# Side-chain edits in a minibinder against a Jeotgalicoccus DUF1027 protein

## The starting interface

The starting design was a 65-residue helical minibinder directed at a DUF1027 domain-containing protein from Jeotgalicoccus.

Target sequence: MITIDHMNFELVENYRDAFDEKVFIEKYSELLNKYDYIVGDVGYEKLRLAGFYKNSKRKVEPDKRVNAIEEYLNEYCNFGCAYFILRKVSKQELKEQAEKSVPEPTEEVNEEAGS

Starting binder sequence: SLSRREFESLRAFLRSVFPNEREFERVMRRARENGLFPTLYYRYQRVPKSEMAVFVRIAFRRALQ

Folding the sequences together gives this model.
């Protein structure tokens, strides 16, 4: 769980250990506050952050919805490029998770797999 | 570990994301080999299905190919 500006985020994806909290905080801009998801990639040696809205959000640019994340990564994050995806978690959702006592899994999708 | 019903629910979801039979079989094999079913089920419960489908496609096409 990552906290910035009273917002809480959870890692949905962390491919090749792309996520570094210190670097993320240094790169974070308040312009990202409005998004539901943040994608970070290291396609050209430096972390790049892009914001995306949940698919249900009305009157937003189609290229800024979650449905556009794969195309974004295909364009800017070459094959094998490290990337991560963060999801903003509401305080209500955090309370519900604590009441359920469901621990966050420790295994990550970013482990090597045969092709 | 997942119960039978939890696993079948996740399997049905993954089938809907990967309707091509050969691709689906590969996805299930990779998930089993990497012990991913608990992680996928945890996220599947919390993330809206349309968004979870995107993240699953990205994971299996970019990370676990």
């Amino acid at each position: 769980m990552i906290t910035i500006d009273h917002m809480n985020f959870e890692l949905v994806e962390n491919y090749r250990d792309a996520f570094d909290e210190k670097v993320f905080i240094e790169k974070y801009s308040e312009l990202l506050n409005k998004y539901d998801y943040i994608v970070g990639d290291v396609g050209y040696e430096k972390l790049r952050l892009a914001g995306f809205y949940k698919n249900s959000k009305r009157k937003v640019e189609p290229d800024k919805r979650v449905n556009a994340i794969e195309e974004y990564l295909n364009e800017y994050c070459n094959f094998g490029c490290a990337y991560f995806i963060l999801r903003k978690v509401s305080k209500q959702e955090l309370k519900e998770q604590a009441e359920k006592s469901v621990p966050e899994p420790t295994e990550e999708v970013n482990e090597e797999a045969g092709s | 570990s997942l119960s039978r019903r939890e696993f079948e629910s996740l399997r049905a979801f993954l089938r809907s994301v990967f309707p091509n039979e050969r691709e689906f079989e590969r996805v299930m094999r990779r998930a089993r080999e990497n012990g991913l079913f608990p992680t996928l089920y945890y996220r599947y419960q919390r993330v809206p299905k349309s968004e979870m489908a995107v993240f699953v496609r990205i994971a299996f096409r970019r990370a676990l190919q």

All structures and changes in binding described here were computed, and none was measured experimentally.

The binder sat on the target mainly through helix 4. At its start, S50 and E51 hydrogen-bonded to target N55, and E51 also to target Y37. In the middle, binder V54, F55 and I58 covered a largely nonpolar surface that included target V12, V66, I69 and I85. Toward the end, binder R61 paired with target E70, and binder R62 hydrogen-bonded to target N74 and the backbone of C77. Helix 3 and the following loop made a second patch, where binder R43 and R46 formed salt bridges with target E13 and E10.

Each mutant was built on, and compared with, the best design so far, called the working design. Edit positions refer to the binder.

## Helix 3 and the start of helix 4

The first mutant combined T to H at position 39, Y to E at position 42, S to L at position 50 and E to M at position 51. It was predicted to be severely damaging, and no reliable binding arrangement emerged. Leucine and methionine could not reproduce the side-chain hydrogen bonds to target N55 and Y37, a plausible cause, although the helix 3 edits may have contributed.

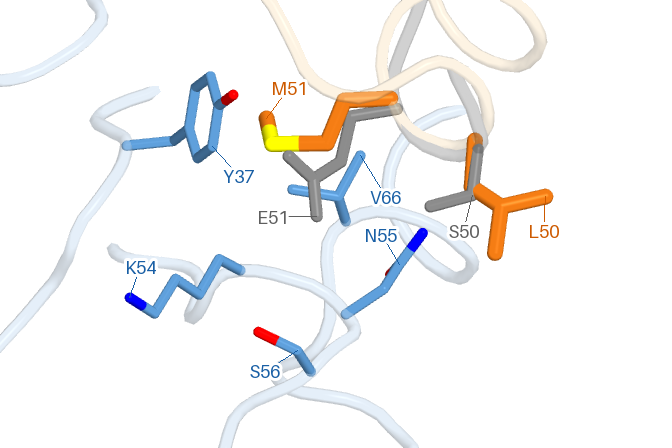
E to M at position 51 and S to L at position 50, overlaid on the earlier pose near target Y37, K54 and N55, with old side chains gray, new ones orange and target residues blue. Only one of the repeated predictions is pictured each time, with dashes for its possible hydrogen bonds; the discussion ignores those that don't recur across predictions.

With Y to F at position 42 and E to Q at position 51, the modelled interaction became much weaker and the binder's placement was uncertain. Both edits were conservative in shape. Binder Y42 had only rested against target V102, E104 and P105, so suspicion fell more on the lost charge at position 51, beside target Y37 and K54.

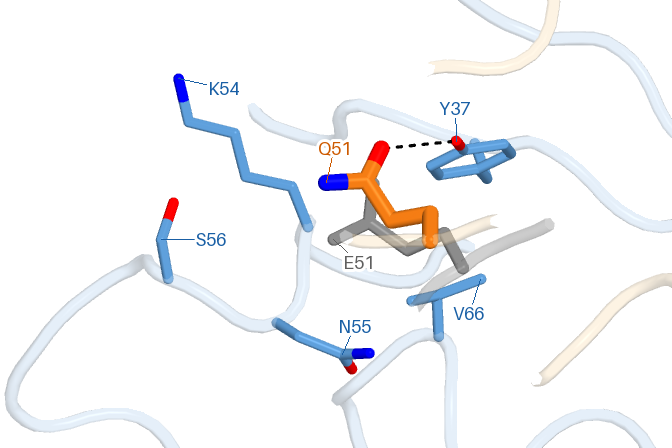
E to Q at position 51, with target Y37, K54, N55 and V66.

Y to R at position 42 together with R to Y at position 43 was predicted to be highly advantageous, and this mutant became the working design. R42 had no stable partner. Y43 gave up the salt bridge to target E13, but lay across target E10 and V12 and hydrogen-bonded to the backbone of L11. The pose shifted, and binder R57 gained a salt bridge to target E70. A flat ring with a polar tip may suit this strand, though the two edits were not separated.

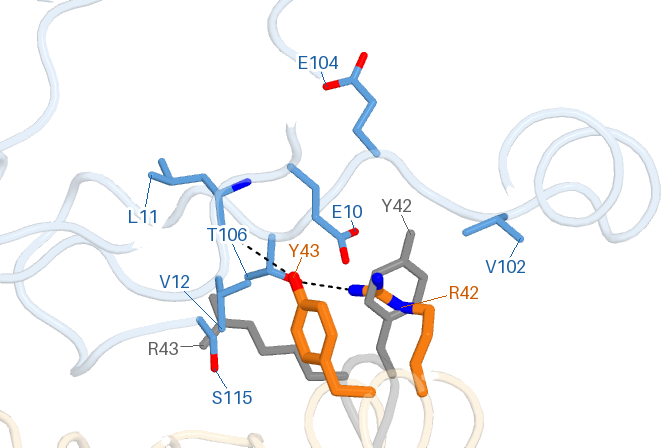
R to Y at position 43 and Y to R at position 42, with target E10, L11, V12, V102 and E104.

The next mutant, S to E at position 50 with A to S at position 59, greatly weakened the modelled interaction. The binder moved, and E50 lost the hydrogen bond to target N55 without finding a replacement. S59 only grazed target E13, much as alanine had, which made position 50 the likelier cause.

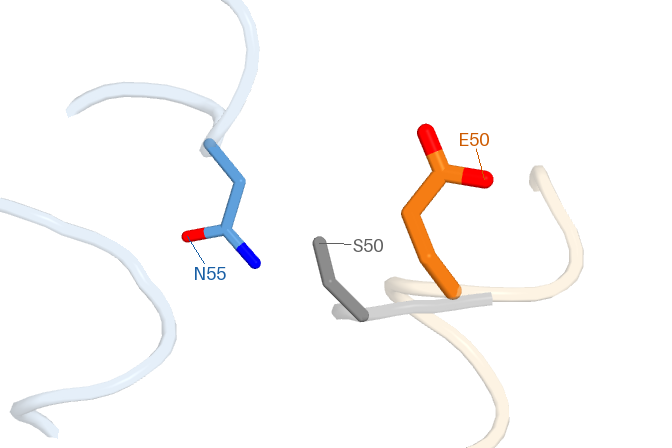
S to E at position 50, with target N55.

V to I at position 47 and E to D at position 51 strengthened the modelled interaction, and both were carried forward. Isoleucine kept valine's contact with target R87 and also reached V12. Aspartate retained the charge and the hydrogen bonds to target Y37 and the N55 backbone, and added one to the N55 side chain. In the shifted pose, binder S50 bonded to target N55 through its own backbone, and binder R57 lost its salt bridge. The shorter acid and the larger aliphatic group may each have improved the fit.

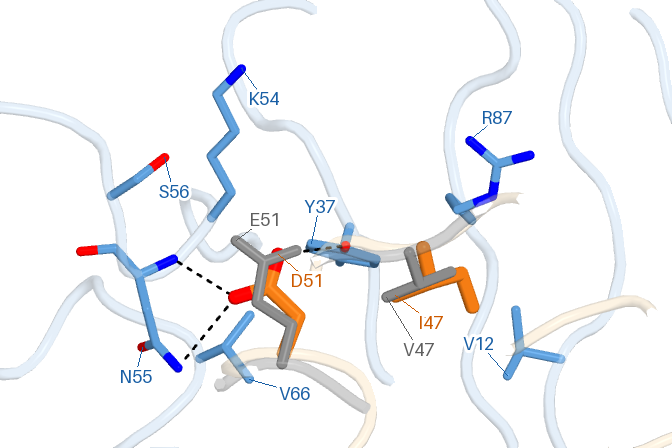
E to D at position 51 and V to I at position 47, with target V12, Y37, K54, N55 and R87.

## The connecting loop and the end of helix 4

I to Y at position 47, paired with A to W at position 63, was predicted to be damaging. Y47 added a hydrogen bond to target E10, while W63 extended alanine's contact with target Y15 to N14 and hydrogen-bonded to Y83. Binder Y43 lost its contact with target E10, but the contacts, mostly gains, did not explain the decline.

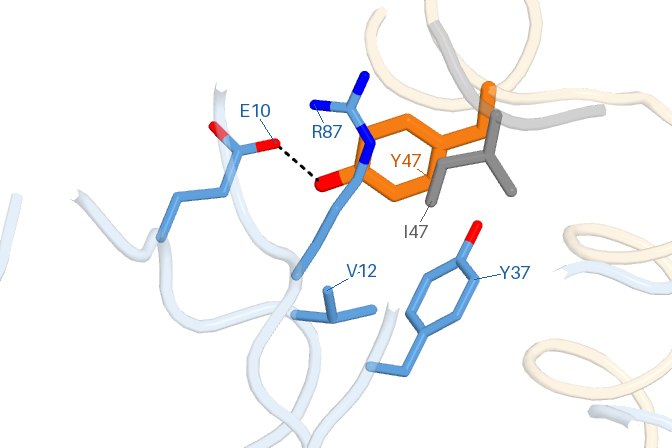
I to Y at position 47, with target E10, V12, Y37 and R87.

A far weaker modelled interaction followed D to N at position 51 and R to S at position 62. Asparagine kept the bonds to target N55 but lost the charge and the bond to target Y37. Serine was apparently too short to replace arginine, which had touched target L73 and bonded to N74 and the C77 backbone. Both ends of helix 4 thus lost hydrogen bonds, and either loss could have mattered.

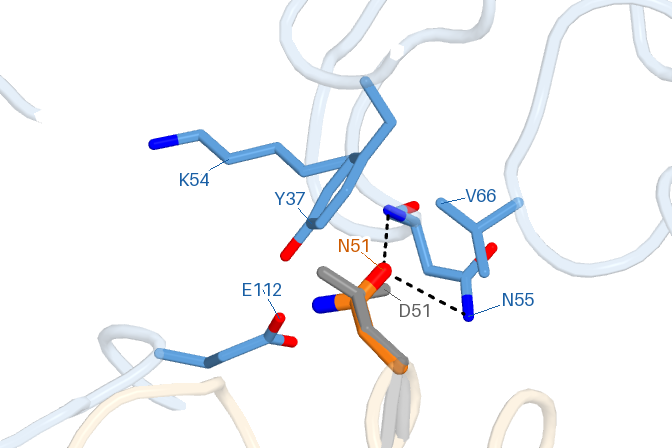
D to N at position 51, with target Y37, K54, N55 and V66.

A to S at position 59 with R to K at position 61 was predicted to be tolerated, with no clear change, and the working design was kept. S59 hydrogen-bonded to target E13. K61 formed a salt bridge with target E70, which R61 had been only brushing. These gains may have been offset by the loss of contacts from binder R62 to target L73 and from binder A63 to target Y15. The result also supported E50 as the problem in the earlier mutant containing S59.

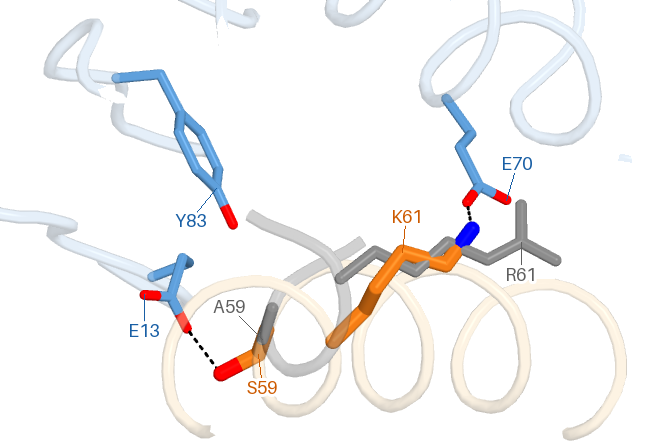
A to S at position 59 and R to K at position 61, with target E13, E70 and Y83.

Another mutant carried I to Y at position 47, V to A at position 54, F to W at position 55 and R to H at position 62. The set was predicted to be highly damaging and could not be placed with confidence. Alanine offered less surface to target V66 and N67, tryptophan may have crowded the phenylalanine site, and histidine lacked arginine's reach. Their separate effects could not be resolved.

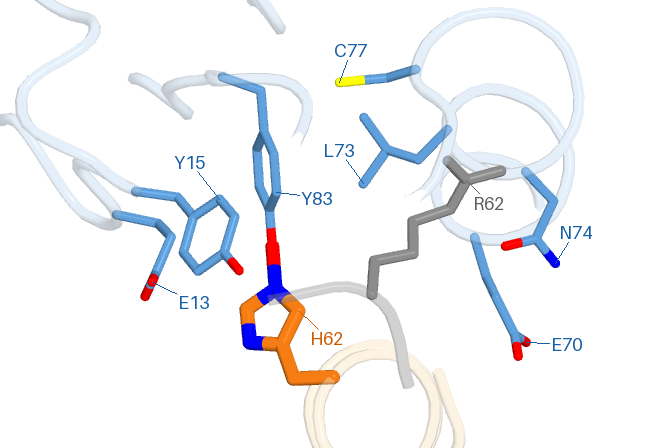
R to H at position 62, with target Y15, L73, N74, C77 and Y83.

## The edges of the interface

Y to I at position 43 and Q to S at position 65 made the modelled interaction weaker. I43 still touched target V12 but lost the contact with E10 and the hydrogen bond to the L11 backbone. S65 scarcely reached target F79, against which glutamine had rested. Shorter side chains probably left both edges less well covered.

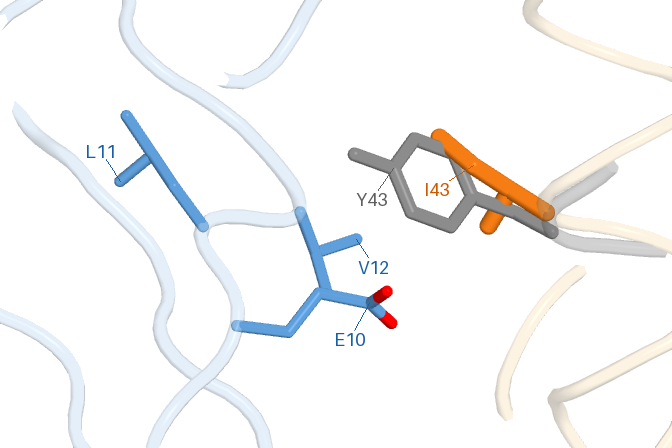
Y to I at position 43, with target E10, L11 and V12.

The combination of Y to F at position 43, D to Q at position 51, R to I at position 61 and R to K at position 62 was predicted to be very damaging, leaving no dependable pose. It removed the tyrosine hydroxyl, the acid beside target Y37 and the charge near target E70. Lysine preserved the charge at position 62 but offered fewer hydrogen-bonding options than arginine. Any of these losses may have contributed.

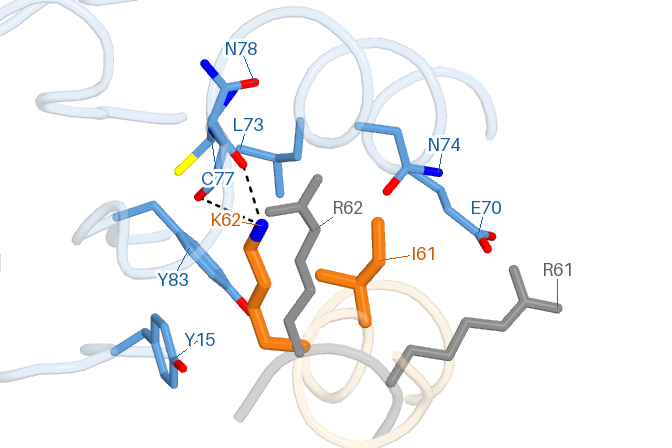
R to K at position 62 and R to I at position 61, with target E70, L73, N74 and C77.

The modelled interaction weakened with R to V at position 62 and A to W at position 63. Both new side chains lay against target Y15, but the hydrogen bonds to target N74 and C77 disappeared. Nonpolar contact apparently did not make up for them.

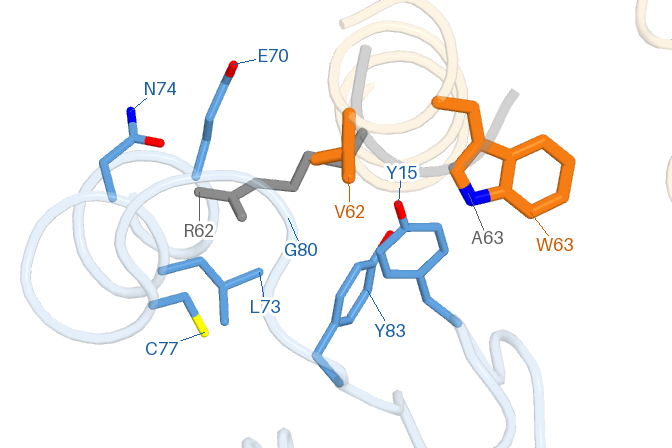
R to V at position 62 and A to W at position 63, with target Y15, L73, N74 and C77.

## The central face of helix 4 and its flanks

R to S at position 46, F to Y at position 55, R to L at position 57 and A to M at position 63 together weakened the modelled interaction sharply, and the pose became unreliable. Binder R46 had paired with target E10, whereas binder R57 had been marginal. One possible cause was the hydroxyl added at position 55, among target V12, V66 and I85, where burying a polar group would be costly.

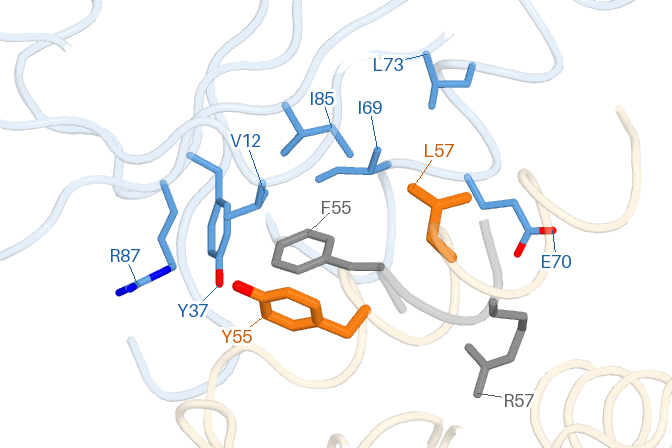
F to Y at position 55 and R to L at position 57, with target V12, Y37, E70 and I85.

A mutant with T to R at position 39, R to T at position 46, V to A at position 56 and A to N at position 59 was predicted to be advantageous and became the working design. Positions 39 and 56 made little or no target contact before or after. T46 gave up the salt bridge to target E10 but removed a positive charge near target R87. N59, unlike alanine, lay against target E13 and hydrogen-bonded to it, while its backbone bonded to target Y83. Binder R62 traded target L73 for Y15, F79 and the N78 backbone. The new polar contacts and reduced repulsion were plausible contributors, but no edit was isolated.

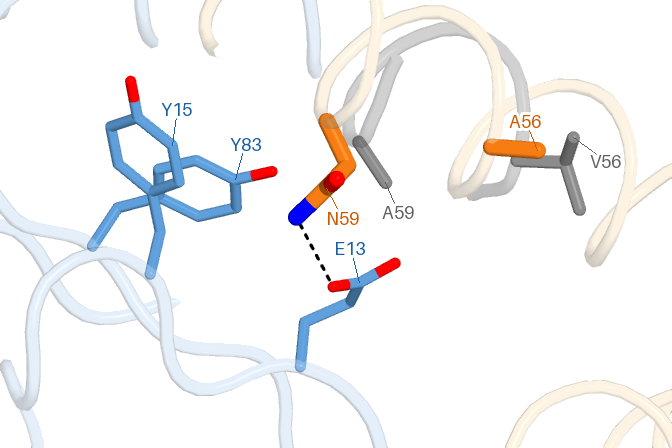
A to N at position 59 and V to A at position 56, with target E13, Y15 and Y83.

Y to M at position 43 with F to K at position 55 was predicted to be severely damaging, and no credible complex was obtained. Methionine could not supply tyrosine's hydrogen bond to target L11. Lysine put a charge where phenylalanine had covered target V12, Y37, V66 and I85, probably a poor match for that surface.

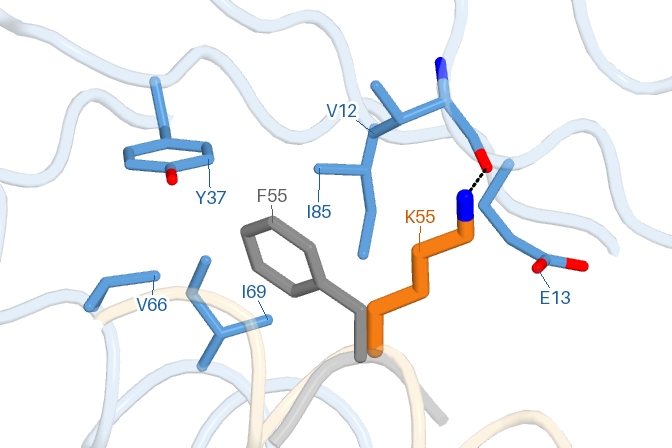
F to K at position 55, with target V12, Y37, V66, I69 and I85.

After R to P at position 62 and Q to V at position 65, the modelled interaction was much weaker. Proline kept only a faint contact with target F79 from arginine's network, and V65 had no steady partner. Binder N59 also lost its hydrogen bonds to target E13 and Y83, consistent with proline disturbing the helix.

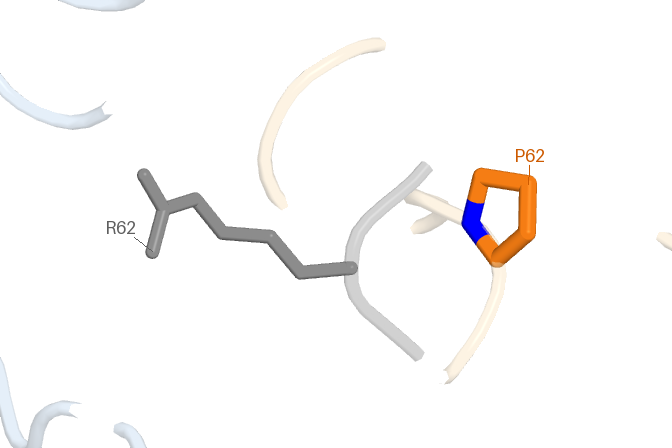
R to P at position 62, with the old binder overlaid on the new pose and no target residue near enough to be drawn.

## The resulting complex

The best design overall carried R39, R42, Y43, T46, I47, D51, A56 and N59 in place of the starting residues. Its interface was modelled with confidence, and its predicted interaction was far stronger than that of the starting design.

Final binder sequence: SLSRREFESLRAFLRSVFPNEREFERVMRRARENGLFPRLYRYYQTIPKSDMAVFARINFRRALQ

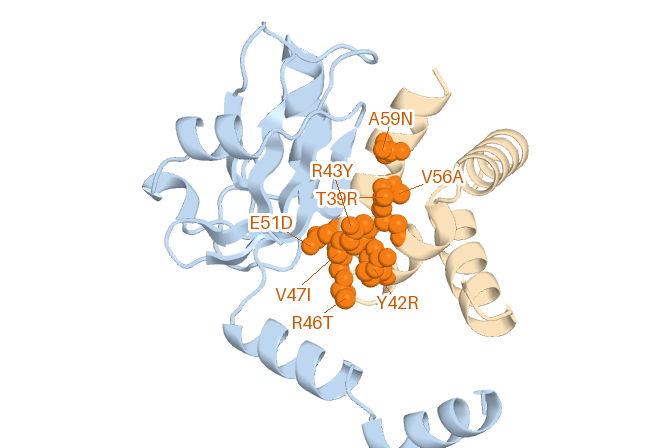
The whole final complex, with the target pale blue, the binder pale orange and side chains that differ from the start as orange spheres.

## What the target wants from a binder

The predictions favored a nonpolar center on helix 4 with hydrogen bonds at both ends, although every preference was inferred from combined edits. Binder V54, F55 and I58 formed that center, over target V12, V66, I69 and I85. One end favored an acid at position 51, with aspartate in the best design, and a small serine at position 50, next to target Y37 and N55. The other favored arginine at position 62, reaching target N74 and the backbone of C77 and N78. It was supported by asparagine at position 59 beside target E13, a basic residue at position 61 near target E70, and glutamine at position 65 against target F79. On the target's E10 to V12 strand, tyrosine at position 43 and isoleucine at position 47 were preferred.

The predictions argued against neutralizing position 51, replacing binder Y43 or R62, putting a larger or more polar side chain at position 55, and adding bulk at positions 50 and 63 or a ring at position 47. Extra contacts alone did not ensure a stronger modelled interaction.